The starting design was a nanobody that sat with all three CDR loops against its target, a lipoyl-binding domain-containing protein from Roseobacteraceae.

Target sequence: MQTKRSQKAGGFTAMKEHVYITGTGERVRERGGLVEVGLSPEAQVALGDLLHFQSLKVGDRVKEGDRLFVVEGNLTAAEFYSPVDGYIDSVTGDPKISDWLVTLKPREM

Starting nanobody: QVQLQESGGGLVEAGGSLRLSCLGSGLFSSLLFNGWFRQAPGKEREFVASIYSISGRTNYADSVKGRFTISRDNAKNTVYLQMSSLKPEDTAVYYCAGSRNAFTYVWGQGTQVTVSS

Backbone model:
Amino acid sequence: MQTKRSQKAGGFTAMKEHVYITGTGERVRERGGLVEVGLSPEAQVALGDLLHFQSLKVGDRVKEGDRLFVVEGNLTAAEFYSPVDGYIDSVTGDPKISDWLVTLKPREM
Amino acid sequence: QVQLQESGGGLVEAGGSLRLSCLGSGLFSSLLFNGWFRQAPGKEREFVASIYSISGRTNYADSVKGRFTISRDNAKNTVYLQMSSLKPEDTAVYYCAGSRNAFTYVWGQGTQVTVSS
């Protein structure tokens, strides 16, 4: 077969995506140099049907722990926080379009 | 921290009206959701009405639509439930609740409403 380097190309993709859930109900995925933020399954159950979404705007700067977006559901309402320092890269805000409601570009050191 | 305290409950004749108040202390302005729930003897606690701070939207259980109105006065840190055309089946302990996160409500202690026939 090919050289060890060419056969080991998959080894560099072993950590393709890193998904975790925060204590405040964010679901977070690091992908392609971006950080995608959505609702944990538990937060979705608690909120019920999603009725209203409000977030920071594309280009806005955030620090870790800043309020990133608010969701109003038919059962309750909650705010959700940025997992990183960075900037708002895009806002979907609709789980019918994407599980990831806000995407951040992390700030370099 | 937020603490909630209901008042305004009591005994009222069918067809009458009553206004419940829910006074908040501490970080009341941080609440994104305020609601009223009720629990009749031998029954589970049920949703009555809610109000959302960001959208201003209100929501009501079908059993109270057109008869009850929820409102919020941020200057007084108070949520109200105006109840009209009361029926004996509205008899319950009424609880106010508030939330800022997905996993916990802050609850008041409850106020008794009794509607006599």

Residues are numbered sequentially along each chain, not by an antibody scheme. Much of the interface centered on the target's stretch from V70 to E79. In CDR1, L32 and F33 lay across it. In CDR2, Y52, I54 and S55 hydrogen-bonded to the target between E72 and N74. In CDR3, S99, R100 and Y105 made polar contacts with target T76, E79 and L75, respectively, while A102 and F103 leaned on the helix bearing target A43.

All structures and binding outcomes here were computed, not measured. Each mutant was built on the working design, the best one so far, and compared with it.

## Mutant 1: Y52D + F103Y

With Y52D + F103Y, the predicted verdict for binding was severe impairment. Binder Y52 had rested against target E72, G73 and A77, and binder F103 against T24, G25, E42 and A43. The mutant could not be placed reliably. An aspartate near the target's acidic E72 may have been repelled, but neither mutation was tested alone.

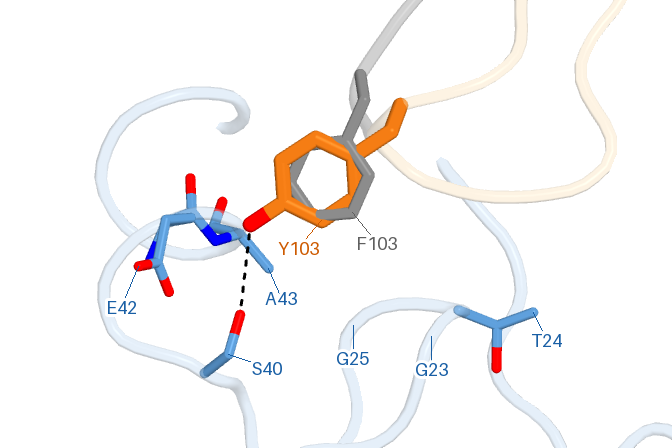
F103Y near target T24, G25, E42 and A43, with the old side chain gray, the new one orange and target residues blue. Throughout, dashed lines are the polar contacts of just the one model drawn; some don't hold up in repeat predictions, and the text doesn't count them.

## Mutant 2: L32N + Y105D

The L32N + Y105D pair badly compromised predicted affinity. Binder L32 had nestled among target V70, A77, A78 and E79, while Y105 had covered target T76 and hydrogen-bonded to the L75 backbone. No trustworthy complex emerged, plausibly because both mutations traded nonpolar contact surface for polar groups.

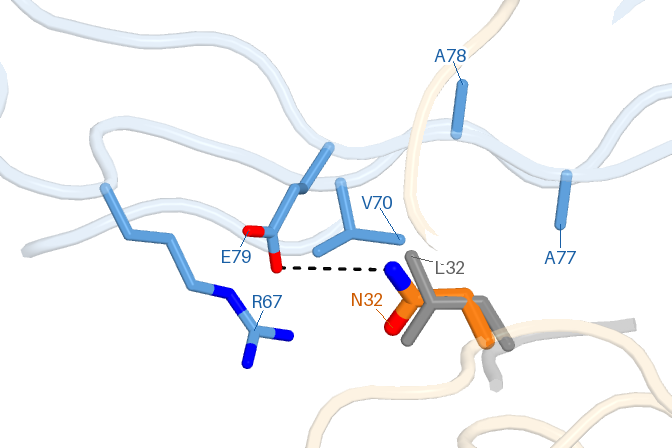
L32N beside target R67, V70, A77, A78 and E79.

## Mutant 3: F33M + I54H

The thing to know about F33M + I54H is that it greatly weakened the modelled interaction. The binder's F33 ring had lain on target T76 and A77, and its I54 on target H52 and Q54. A flexible methionine and a more polar histidine may have fitted these surfaces poorly, though the new pose was too uncertain to tell.

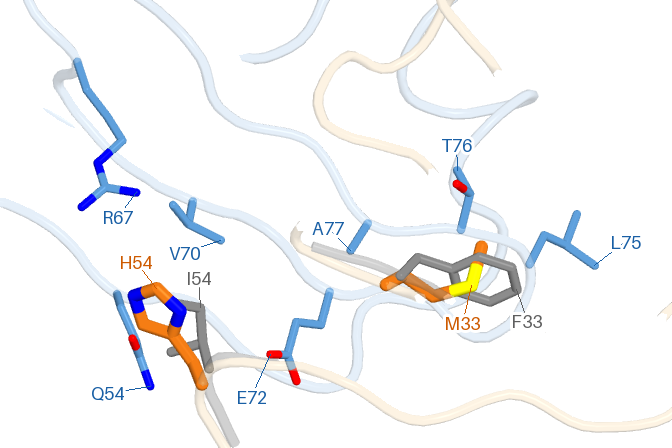
F33M + I54H with target Q54, V70, E72, T76 and A77.

## Mutant 4: L32D

Modeling suggested that, upon L32D, the binder lost a great deal of affinity. This single mutation was enough to leave it without a dependable pose. Aspartate probably failed to cover target V70 and A77 as leucine had, and would have brought a negative charge close to target E79.

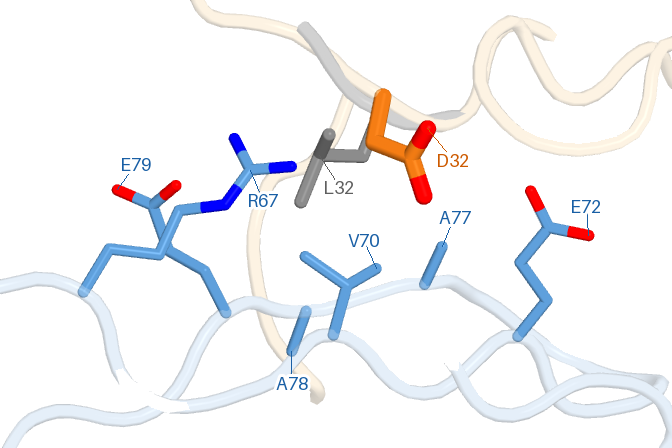
L32D laid onto the earlier design's pose, with target V70, A77, A78 and E79.

## Mutant 5: S99T + R100G

When S99T + R100G was introduced, the computed verdict was much poorer binding. Binder S99 had hydrogen-bonded to target T76, and R100 had held target E79 through both a backbone hydrogen bond and a salt bridge. The mutant's position was unresolved. Glycine cannot form that bridge and may have loosened CDR3, although threonine could also have contributed.

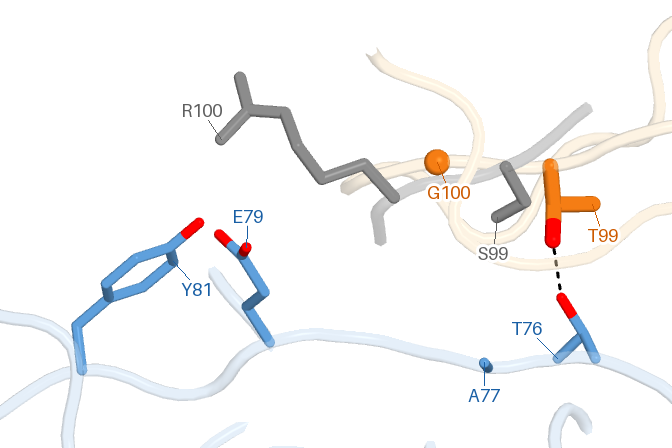
S99T + R100G near target T76, A77, E79 and Y81.

## Mutant 6: Y105D

The Y105D mutation sharply reduced predicted affinity. Even with binder L32 intact, no convincing complex formed. Aspartate was probably too short to reach the target's L75 backbone, and it offered no ring to lay over T76.

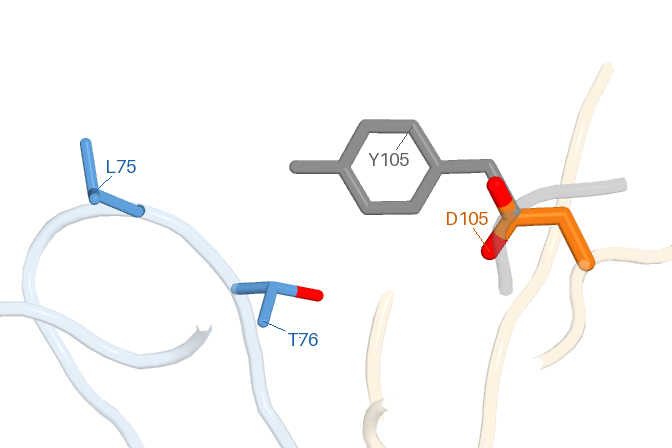
Y105D next to target L75 and T76.

## Mutant 7: A102P

The point about A102P is that it strengthened the predicted interaction. Alanine had touched only target A43, whereas proline kept that contact and also reached A78 and F80. Its ring seemed to fill nonpolar space between the target's helix and strand, and may have stiffened CDR3 too. A102P joined the working design.

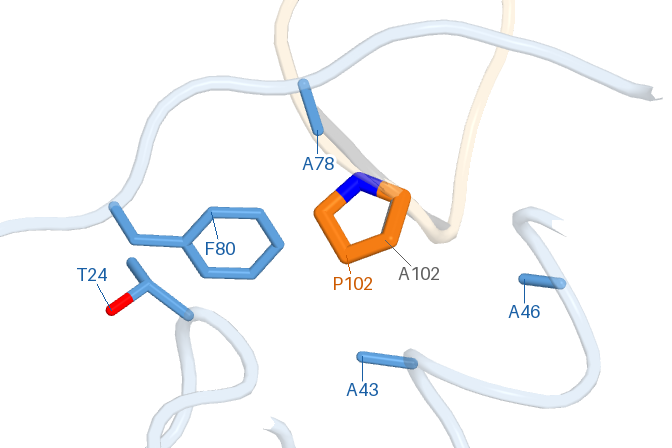
A102P among target A43, A46, A78 and F80.

## Mutant 8: I54T + Y105L

Modeling indicated that, with I54T + Y105L, the binder lost affinity. Binder I54 had contacted target H52 and bonded through its backbone to E72, but threonine sat against target V70 instead. Binder L105 only grazed target L75 and T76, without tyrosine's hydrogen bond. Binder Y52 also lost its bond to the target's N74 backbone. These losses apparently outweighed a new contact between binder N59 and target L51.

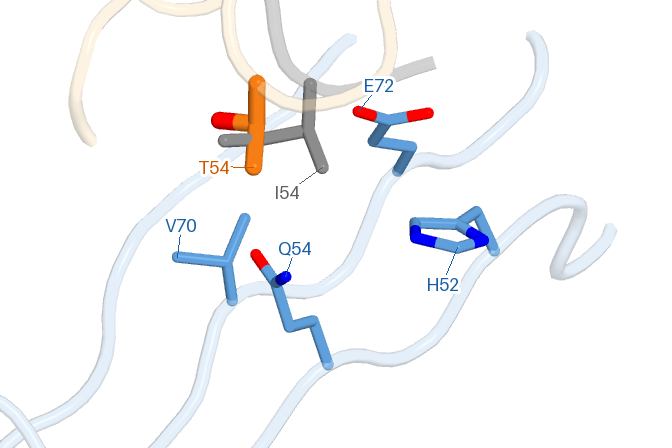
I54T with target H52, Q54, V70 and E72.

## Mutant 9: S99N + N101I

For S99N + N101I, the predicted verdict was a large loss of binding. Binder N99 kept the hydrogen bond to target T76 and added one to the A77 backbone. Binder I101 met target Y81, where asparagine had only skimmed A77 and A78. The binder's R100 and Y105 gained contacts as well, so the contacts did not explain the result.

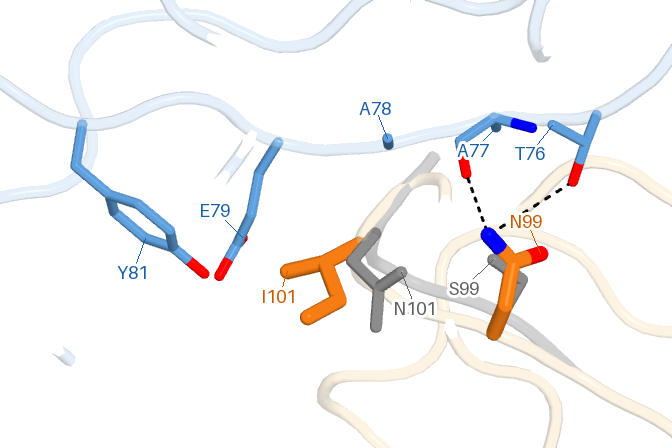
S99N + N101I alongside target T76, A77, A78, E79 and Y81.

## Mutant 10: N59S + N101S

The N59S + N101S pair boosted predicted affinity. Binder N59 had brushed target N74, while S59 made no consistent contact. Binder S101 stayed at the fringe, faintly touching target T76 as well as A77 and A78. These marginal contacts offered no clear reason for the gain. Both serines were carried forward with P102.

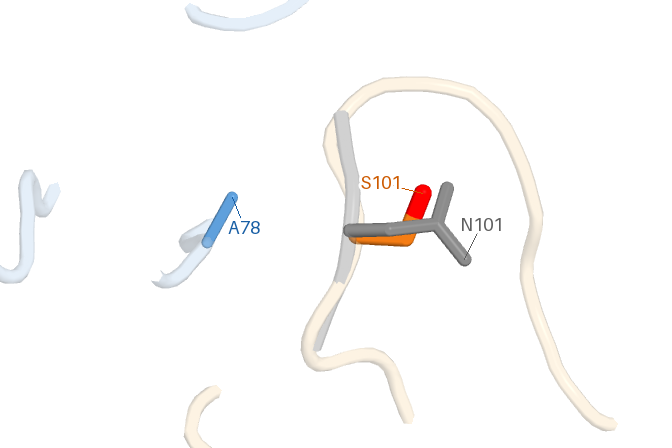
N101S beside target A78.

## Mutant 11: I54R + R57D

What mattered about I54R + R57D was that it drastically weakened the computed interaction. Binder I54 had sat against target H52 and Q54, and R57 against target L51. The mutant had no reliable placement. A long, charged arginine may have been hard to accommodate at 54, and aspartate would be a poor partner for the target's leucine.

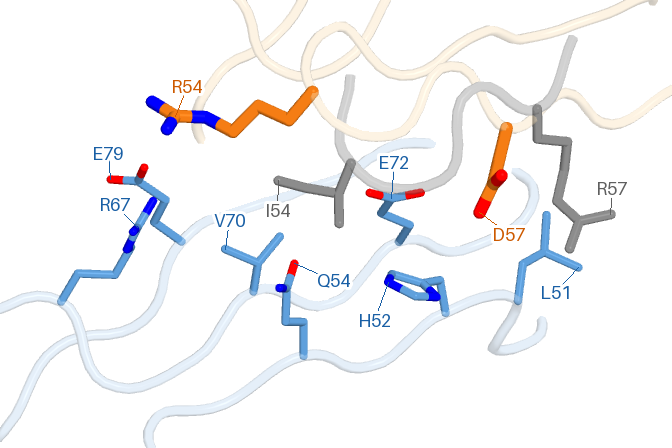
I54R + R57D near target L51, H52, Q54 and E72.

## Mutant 12: S101T

Modeling suggested that, upon S101T, the binder retained about the same affinity. Like serine, threonine made only glancing contact with target T76, A77 and A78, so its extra methyl group seemed to matter little. Binder R100 picked up a hydrogen bond to target Y81 without evident benefit, and the working design kept S101.

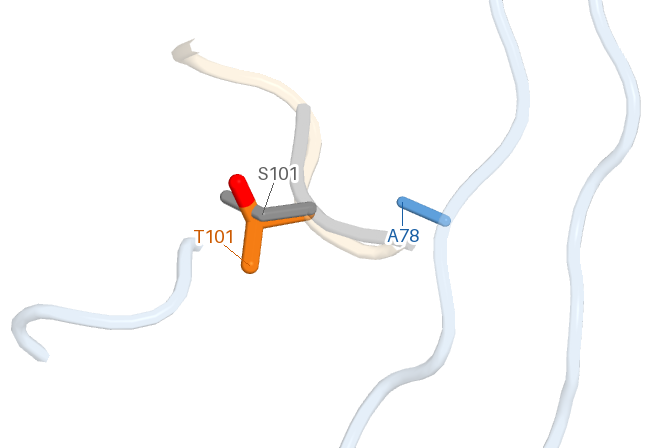
S101T beside target A78.

## Mutant 13: Y52R + R57L

Once Y52R + R57L was introduced, the predicted verdict for binding was improvement. In the working design, Y52 had contacted target E72, G73 and A77 and bonded to the G73 backbone. Arginine lay along target L51 and E72 and bonded to the backbones of both G73 and N74. Binder L57 preserved the contact with target L51.

Elsewhere, binder F33 reached target L75, the S53 backbone bonded to target E72, and S99 bonded to the target's A77 backbone. A positive hydrogen-bond donor plausibly suited this acidic spot, as leucine suited its nonpolar neighbor, but the credit could not be divided. Both mutations were kept.

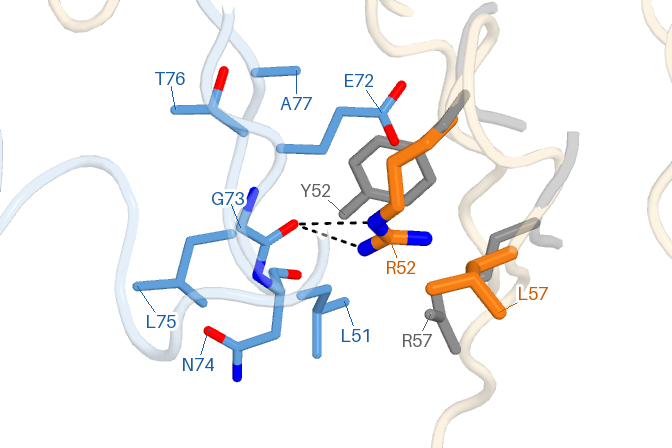
Y52R + R57L with target L51, E72, G73 and N74.

## Mutant 14: I54V + Y105W

The I54V + Y105W pair left predicted affinity about unchanged. Binder V54 lost touch with target V70 but held on to H52, Q54 and the bond to E72. Binder W105 rested on target T76 instead of bonding to the L75 backbone, and S99 lost its bond to target A77. Keeping a branched nonpolar residue and an aromatic one may have been enough. Neither mutation was adopted.

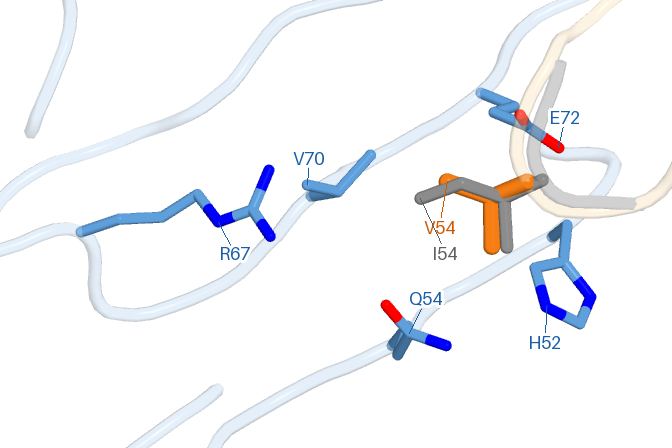
I54V among target H52, Q54, V70 and E72.

## Mutant 15: L32K + F33H

The thing to know about L32K + F33H is that it severely weakened the predicted interaction. Binder K32 kept leucine's neighbors and formed a salt bridge with target E79, but came close to the target's positive R67. Binder H33 hydrogen-bonded to target T76 but no longer reached L75. CDR2 also lost contacts with target L51, V70 and E72. Charge repulsion and the cost of burying polar groups may have outweighed the new bonds.

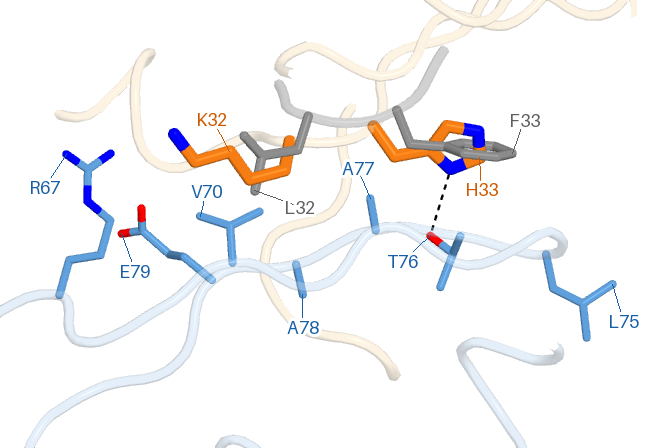
L32K + F33H near target R67, V70, T76, A77 and E79.

## Mutant 16: L32S

Modeling suggested that, upon L32S, the binder lost much of its affinity. Where leucine had engaged target V70, A77, A78 and E79, serine made no lasting contact. It was probably too small and polar for this patch.

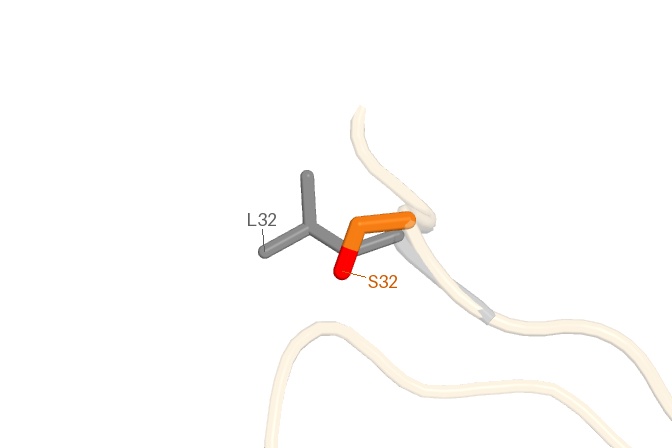
L32S, with the old binder laid onto the new pose.

## What this target wants

The best design was mutant 13, carrying Y52R + R57L + N59S + N101S + A102P. It was predicted to bind far better than the starting nanobody, with a confidently modelled interface.

Final nanobody: QVQLQESGGGLVEAGGSLRLSCLGSGLFSSLLFNGWFRQAPGKEREFVASIRSISGLTSYADSVKGRFTISRDNAKNTVYLQMSSLKPEDTAVYYCAGSRSPFTYVWGQGTQVTVSS

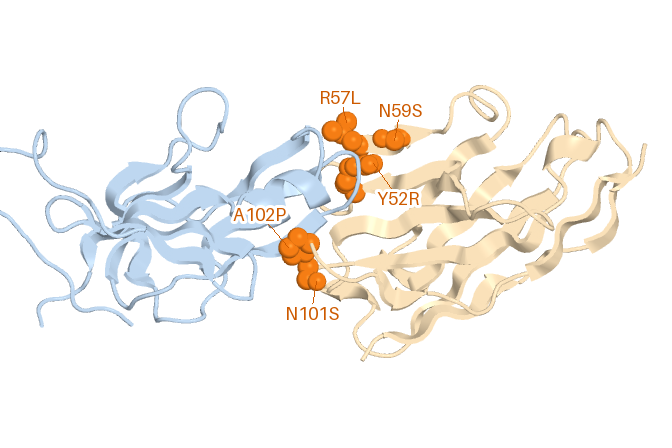
The whole final complex, with the target pale blue, the binder pale orange and side chains that differ from the start as orange spheres.

In CDR1, the predictions favored nonpolar cover for the target around V70 and A77. Binder L32 was the clearest case, since aspartate and serine each did great harm alone. F33 lay beside it, though it was only ever changed in pairs.

In CDR2, they favored R52 together with L57, offering hydrogen bonds to the target's G73 and N74 backbones and nonpolar contact with L51. Binder residues 53 to 55 bonded to target E72, and isoleucine or valine appeared to suit binder position 54.

In CDR3, they favored proline at 102, against target A43, A78 and F80, and an aromatic residue at 105. The best designs also retained S99 on target T76, R100 on target E79 and F103 against the helix, with a small serine or threonine at 101.

The predictions argued against small polar or charged residues at binder position 32 and aspartate at 105. Less certainly, because the mutations came in pairs, they disfavored aspartate at 52 or 57, polar or charged residues at 54, and glycine at 100. Extra hydrogen bonds or salt bridges were no guarantee of better predicted binding.